Substitutions in a nanobody against thioredoxin 1

The target is thioredoxin 1: MAGTLKHVTDDSFEQDVLKNDKPVLVDFWAAWCGPCRQIAPSLEAIAAEYGDKIEIVKLNIDENPGTAAKYGVMSIPTLNVYQGGEVAKTIVGAKPKAAIVRDLEDFIAD

The starting nanobody, numbered sequentially rather than by an antibody scheme, is: EVQLLESGGGEVQPGGSLRLSCAASGFTFSDYYMSWYRQAPGKQREWVSVILTDGSTYYAESVKGRFTISRDNAKNTLYLQMSSLRAEDTAVYYCARLDVTGEYIRVSSWGQGTLVTVKP

In silico complex, binder last:
Amino acid sequence: MAGTLKHVTDDSFEQDVLKNDKPVLVDFWAAWCGPCRQIAPSLEAIAAEYGDKIEIVKLNIDENPGTAAKYGVMSIPTLNVYQGGEVAKTIVGAKPKAAIVRDLEDFIAD
Amino acid sequence: EVQLLESGGGEVQPGGSLRLSCAASGFTFSDYYMSWYRQAPGKQREWVSVILTDGSTYYAESVKGRFTISRDNAKNTLYLQMSSLRAEDTAVYYCARLDVTGEYIRVSSWGQGTLVTVKP
Repeated sequence: MAGTLKHVTDDSFEQDVLKNDKPVLVDFWAAWCGPCRQIAPSLEAIAAEYGDKIEIVKLNIDENPGTAAKYGVMSIPTLNVYQGGEVAKTIVGAKPKAAIVRDLEDFIAD
Repeated sequence: EVQLLESGGGEVQPGGSLRLSCAASGFTFSDYYMSWYRQAPGKQREWVSVILTDGSTYYAESVKGRFTISRDNAKNTLYLQMSSLRAEDTAVYYCARLDVTGEYIRVSSWGQGTLVTVKP
């Protein structure tokens, strides 16, 4: 349950995500979302393994509804990958770690 | 057929109160998470509050302390008690049913909306 991933907010999103030099995967989650908790260990593991290539952050939609609204997030968990200030990939729903890594291959492959 | 019918919207002065209702039919109401969303003119629809099947409630930070979501499972009705209303609360309010699966939670049905106008 204790996660090490950075939490971003509506106020920090531009600086932390959109202006980031690396691709950034944003995990849109809520405390009341069971499937959101299911993927948290997988995201921790991916961050540990591929952190030099992609940054992984969390955005709590209870506390930060503005960003979720801006990007039309109506299903959680939703994983948006931002690159160069734009959404480059969207992954919806809890998936096994291997499936998430496969979906991210364009961002983490050498 | 799933139907969600909102009512209770109207005009109110700042600081006033309104109670919204959403009459639900076509599904087993007590088995679903229920939620309110709102959409201000020219803006995206945003989440306001959710009530779970066990009665637990959660709120967007902007409404916490001012709005109370509740449900009456015997009447298949969702409520939103709004108080201390501000101009920025002006929006169309939508009742939403949420599907919960092992993979995600998502809105599966929307009501038609009810307009709340807080006069400046």

Every structure here is a computed model, and every binding outcome is a prediction rather than a measurement.

What happens with Tyr33→Arg + Tyr58→Leu, in the binder's CDR1 and CDR2 loops?

Prediction: The variant scores far below the starting design and is dropped. Both tyrosines lie against target Trp32, and without them the model finds no reliable binding arrangement. That tryptophan may need aromatic neighbours, though neither substitution can be blamed alone.

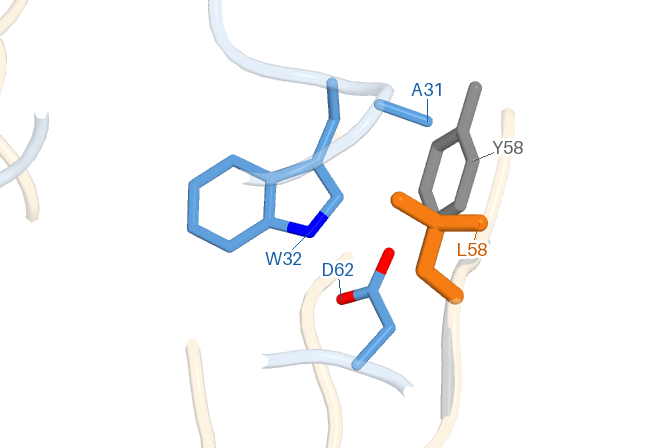
Tyr58→Leu overlaid on the earlier pose, with the old side chain gray, the new one orange and target Ala31, Trp32 and Asp62 blue. Dashes in these pictures mark polar contacts in a single prediction; a bond that most other predictions lack is treated as absent in the text.

What about Asp54→Ser, in CDR2?

Prediction: It outperforms the start in silico and becomes the best design so far. Neither residue touches the target consistently, so the contacts do not explain the gain.

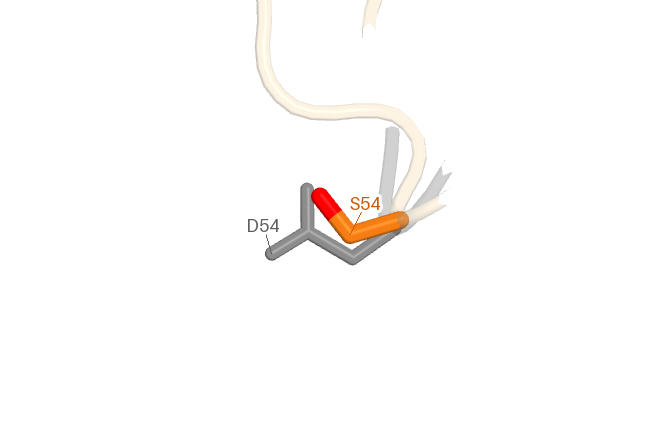
Asp54→Ser, with no target residue near enough to draw.

Does moving a side-chain branch matter, as in Leu98→Ile in CDR3?

Prediction: This step is expected to help, and it is kept. Both isomers rest against target Trp32, but the surroundings shift. Binder Tyr104 and Ile105 gain packing against target Ser75 and Ile76, respectively. Meanwhile binder Leu52 eases off target Trp32, and target Met74 loses its contact with binder Trp110 and its backbone hydrogen bond to binder Val107. Isoleucine may let the loop settle more favorably.

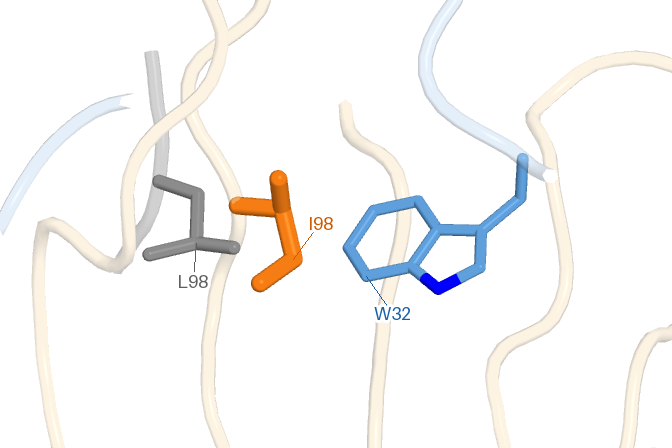
Leu98→Ile beside target Trp32.

How does CDR2 respond to Val50→Lys + Tyr58→Val?

Prediction: The pair scores far below the best design so far. Both original residues press on target Trp32, and the variant cannot be placed with confidence. Burying a charge and removing a ring could each spoil this hydrophobic contact.

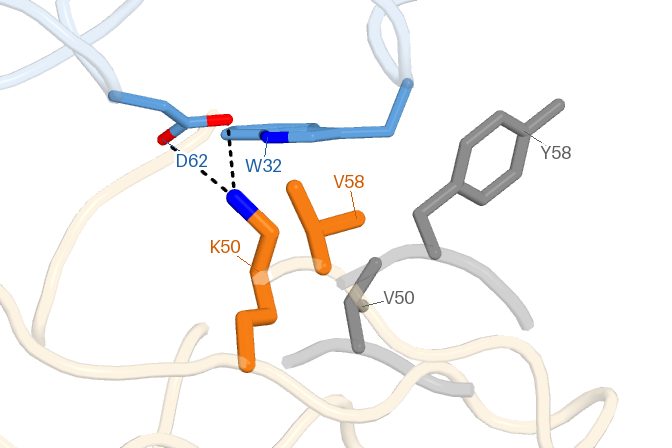
Val50→Lys + Tyr58→Val near target Trp32 and Asp62.

What do you expect from Tyr58→Trp + Ile105→Val, in CDR2 and CDR3?

Prediction: This variant scores above the best design so far, and both substitutions carry forward. Trp58 keeps the contact with target Trp32, and its broader ring also reaches target Ala31. Val105, like isoleucine, nestles against target Trp32, Cys33 and Ile76, sharing a backbone hydrogen bond with the last. The added contact may explain the gain, but this step does not separate the two changes.

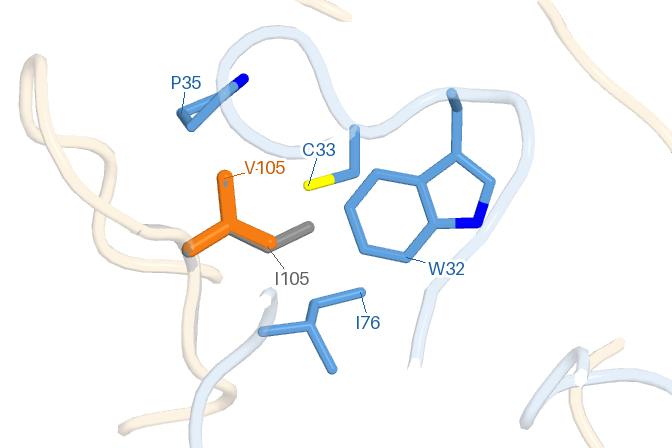
Ile105→Val among target Trp32, Cys33, Pro35 and Ile76.

And what does a larger side chain do in Val50→Trp, also in CDR2?

Prediction: It is expected to hurt badly. Valine fits against target Trp32, whereas tryptophan leaves the model without a convincing complex. There is probably too little room here for a double ring.

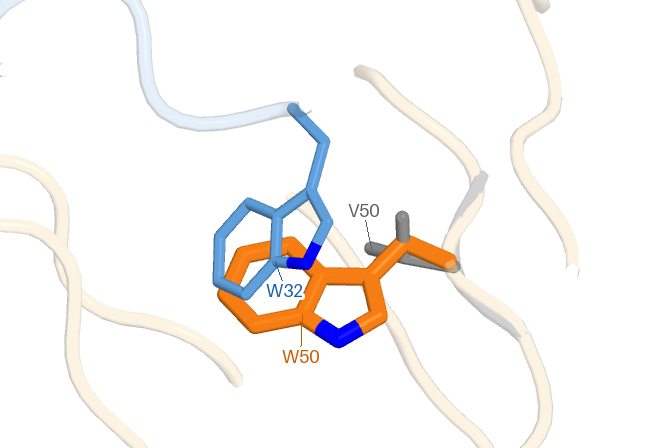
Val50→Trp overlaid on the earlier pose, beside target Trp32.

Turning to CDR3, how does Gly102→Glu + Tyr104→Ser fare?

Prediction: It underperforms the best design so far in silico. Position 102 only grazes target Pro35 and Gln38 either way. Tyr104 lies against target Ser75, while the small serine merely brushes target Pro35, Ile76, Pro77 and Gly93. Lost ring packing is a plausible cause, though the glutamate may contribute.

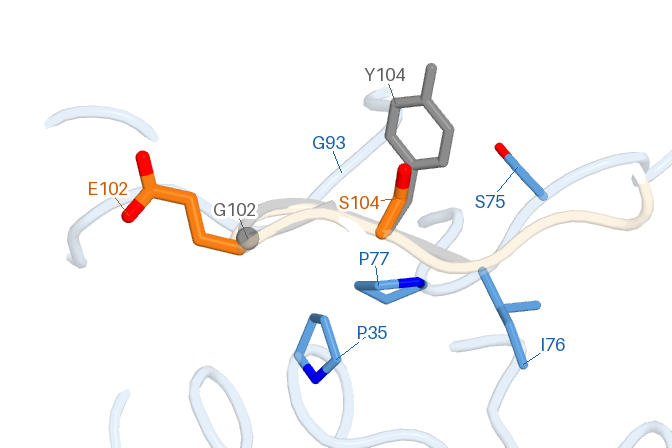
Gly102→Glu + Tyr104→Ser near target Pro35, Ser75, Ile76, Pro77 and Gly93.

What follows from Ile98→Phe + Arg106→Ile, in the same loop?

Prediction: The result scores far below the best design so far. Phe98 still meets target Trp32, Ile106 touches target Met74 as well as Ser75, and binder Gln44 reaches target Ala69. However, binder Tyr33 loses its packing against target Trp32, as does binder Val105 against target Ile76. The new side chains may push more valuable contacts apart.

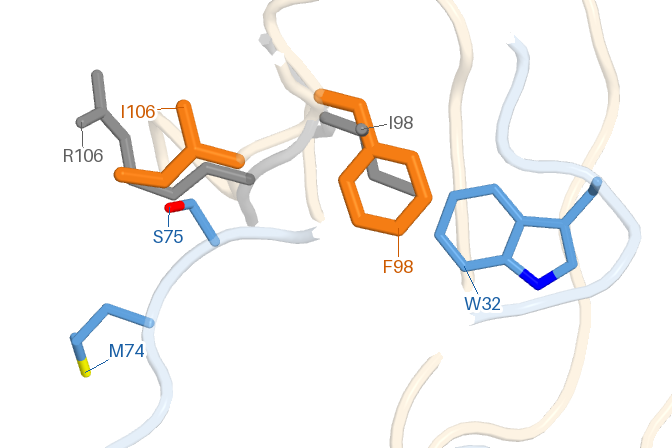
Ile98→Phe + Arg106→Ile with target Trp32, Met74 and Ser75.

Does shortening an acidic CDR3 side chain, Glu103→Asp, make a difference?

Prediction: It scores about level with the best design so far, so glutamate stays. Both residues hydrogen-bond to target Ala94 backbone to backbone, which probably makes side-chain length unimportant.

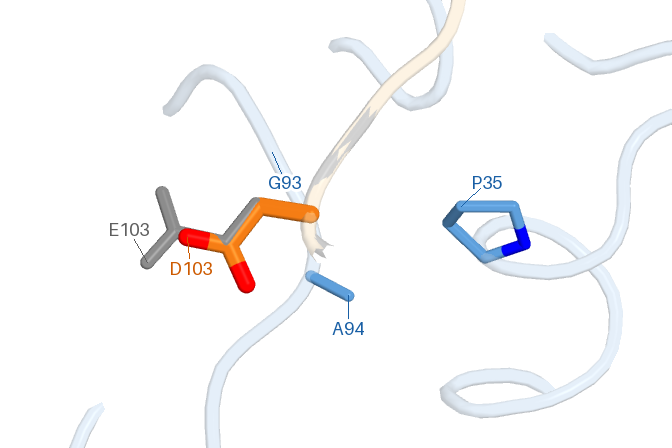
Glu103→Asp near target Pro35, Gly93 and Ala94.

Back in CDR2, where does Val50→Pro + Trp58→Tyr land?

Prediction: It underperforms the best design so far by a wide margin in silico. Both positions still touch target Trp32, but the contact with target Ala31 goes. Binder Tyr37, Gln44 and Leu52 gain packing against target Met74, Ala69 and Trp32, respectively, while binder Ile98, Tyr104 and Val105 lose theirs against target Trp32, Ser75 and Ile76. Since tyrosine at 58 serves in earlier designs, backbone distortion by proline is a reasonable but unproven suspect.

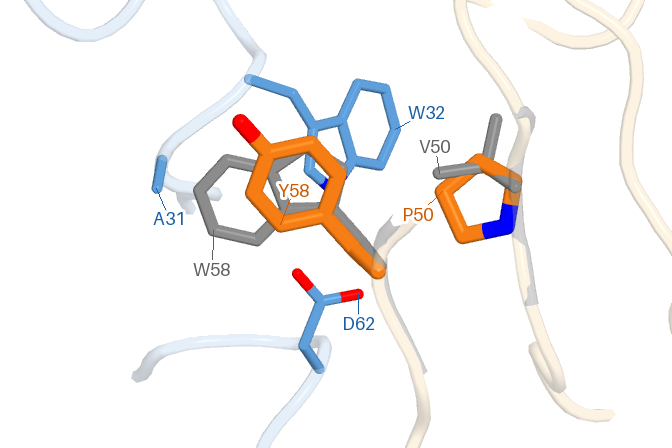
Val50→Pro + Trp58→Tyr near target Ala31, Trp32 and Asp62, with the old binder overlaid on the new pose.

What if a CDR3 charge gives way to a ring, with Arg106→Phe?

Prediction: Little change is expected, and arginine is retained. Either side chain leans on target Ser75, and binder Tyr104 picks up target Gly93 without evident benefit. The positive charge seems dispensable.

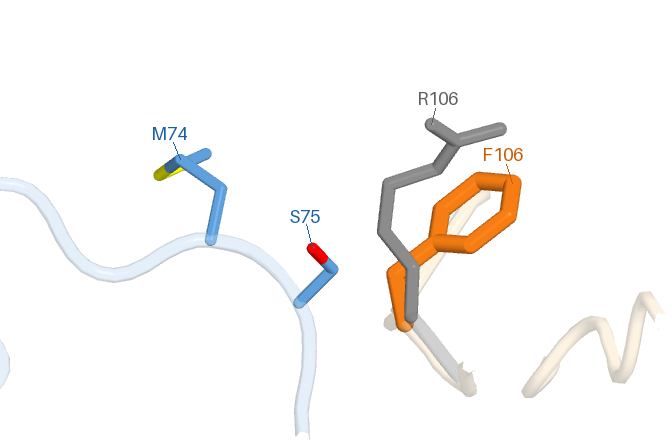
Arg106→Phe beside target Met74 and Ser75.

How does Trp58→Ile, on its own in CDR2, compare?

Prediction: It scores far below the best design so far. Isoleucine still touches target Trp32 but no longer packs against target Ala31. Being hydrophobic is apparently not enough at this position, which seems to need a broad, flat ring.

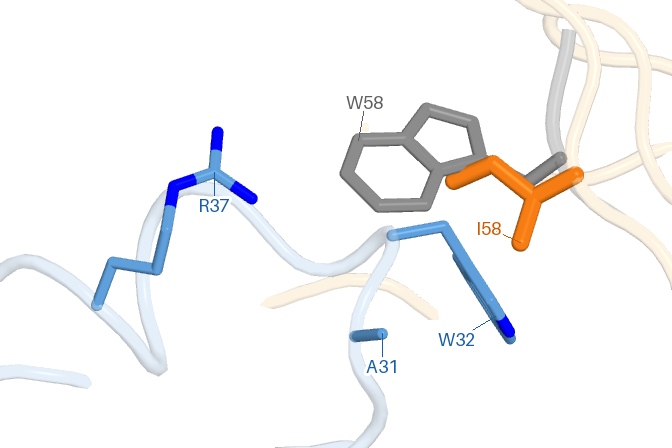
Trp58→Ile with target Ala31, Trp32 and Arg37.

What does removing a hydroxyl from CDR3 do, in Tyr104→Phe?

Prediction: The two versions perform about equally in silico, and tyrosine remains. Phenylalanine preserves the packing against target Ser75, suggesting that the ring does the work.

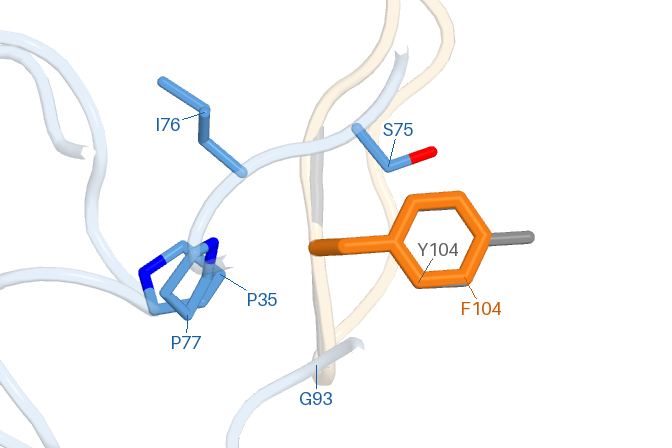
Tyr104→Phe near target Pro35, Ser75, Ile76, Pro77 and Gly93.

And if CDR3 takes two new rings, Glu103→Tyr + Val105→Phe?

Prediction: Together they are expected to hurt severely. The original residues make backbone hydrogen bonds to target Ala94 and Ile76, and the variant has no dependable modeled position. Phenylalanine may be too bulky for valine's niche among target Trp32, Cys33 and Ile76, although the tyrosine could share the blame.

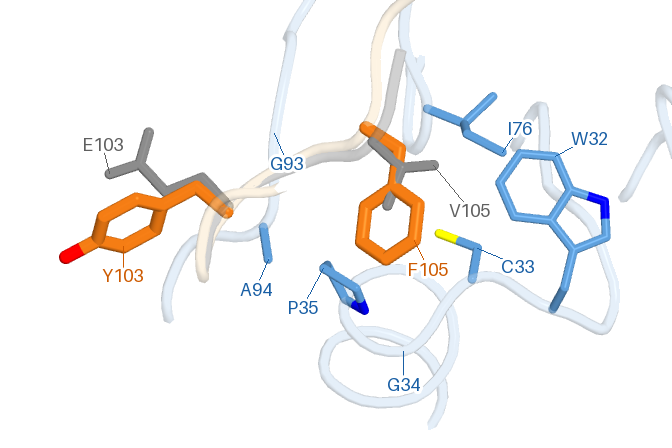
Glu103→Tyr + Val105→Phe among target Trp32, Cys33, Ile76 and Ala94.

What would you guess for Leu52→Val + Tyr104→Asp, in CDR2 and CDR3?

Prediction: The pair scores below the best design so far. Leu52 only skims target Trp32, and valine makes no consistent contact. Asp104 stays against target Ser75 and even adds a hydrogen bond to it. That bond may not repay the lost ring and the cost of stripping water from a charge, but the shorter residue at 52 could matter too.

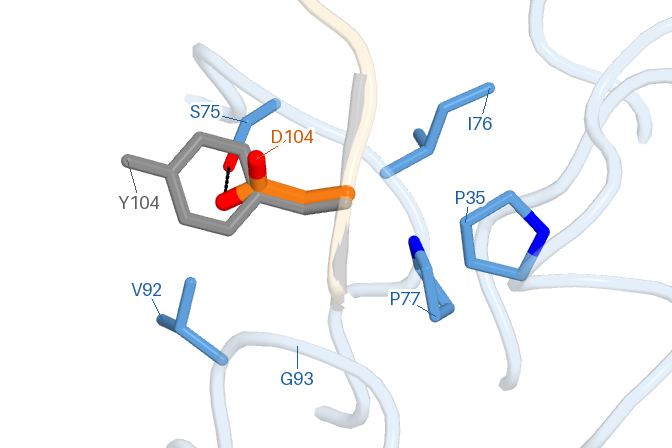
Tyr104→Asp near target Pro35, Ser75, Ile76, Pro77, Val92 and Gly93.

How does Gly102→Asp + Tyr104→Trp, in CDR3, turn out?

Prediction: It outperforms the best design so far in silico and replaces it. Asp102, like glycine, only brushes target Pro35, Gln38 and Ala94. Trp104 holds the contact with target Ser75 and extends to target Gly93. The wider ring offers a likely explanation, though neither substitution is tested alone.

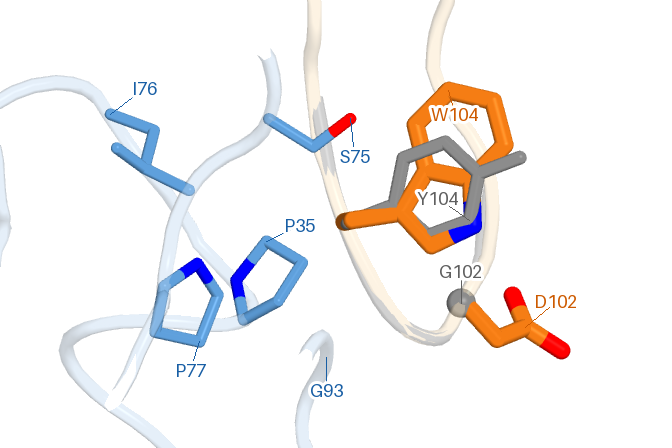
Gly102→Asp + Tyr104→Trp near target Pro35, Ser75, Ile76, Pro77 and Gly93.

The best design overall carries Asp54→Ser + Tyr58→Trp + Leu98→Ile + Gly102→Asp + Tyr104→Trp + Ile105→Val. It scores far above the start, and its interface is modeled with confidence.

Its sequence is: EVQLLESGGGEVQPGGSLRLSCAASGFTFSDYYMSWYRQAPGKQREWVSVILTSGSTWYAESVKGRFTISRDNAKNTLYLQMSSLRAEDTAVYYCARIDVTDEWVRVSSWGQGTLVTVKP

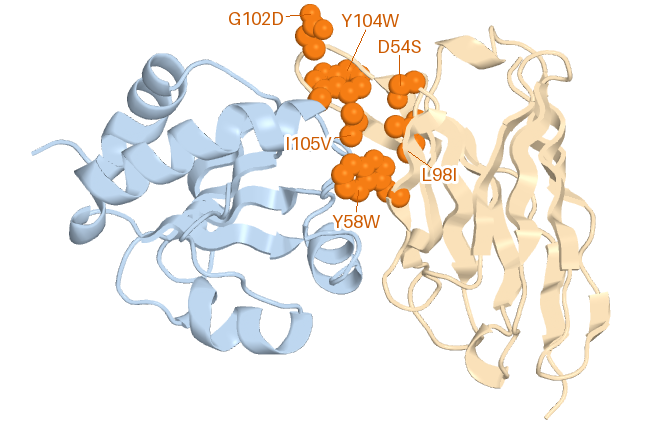
The final complex, with the target pale blue, the binder pale orange and the side chains that differ from the start as orange spheres.

So what does this target want from a binder? The predictions favor, first, a hydrophobic cradle for target Trp32, built from binder Tyr33, framework Trp47, Val50, Trp58, Ile98 and Val105. They prefer a broad aromatic ring at 58, which also covers target Ala31, and compact, branched side chains at 50, 98 and 105.

Second, they favor a CDR3 that pairs with the target's backbone, through binder Glu103 to target Ala94 and binder Val105 to target Ile76. Between these, position 104 does best with an aromatic ring against target Ser75 and Gly93. There is some freedom nearby: binder position 103 accepts either acid, and Arg106, which finally rests on target Met74 and Ser75, can apparently give way to phenylalanine.

The predictions argue most directly against great bulk at binder position 50 and an aliphatic residue at 58. Paired substitutions also caution against charge or proline at 50, arginine at 33, phenylalanine at 98 or 105, and small polar residues at 104.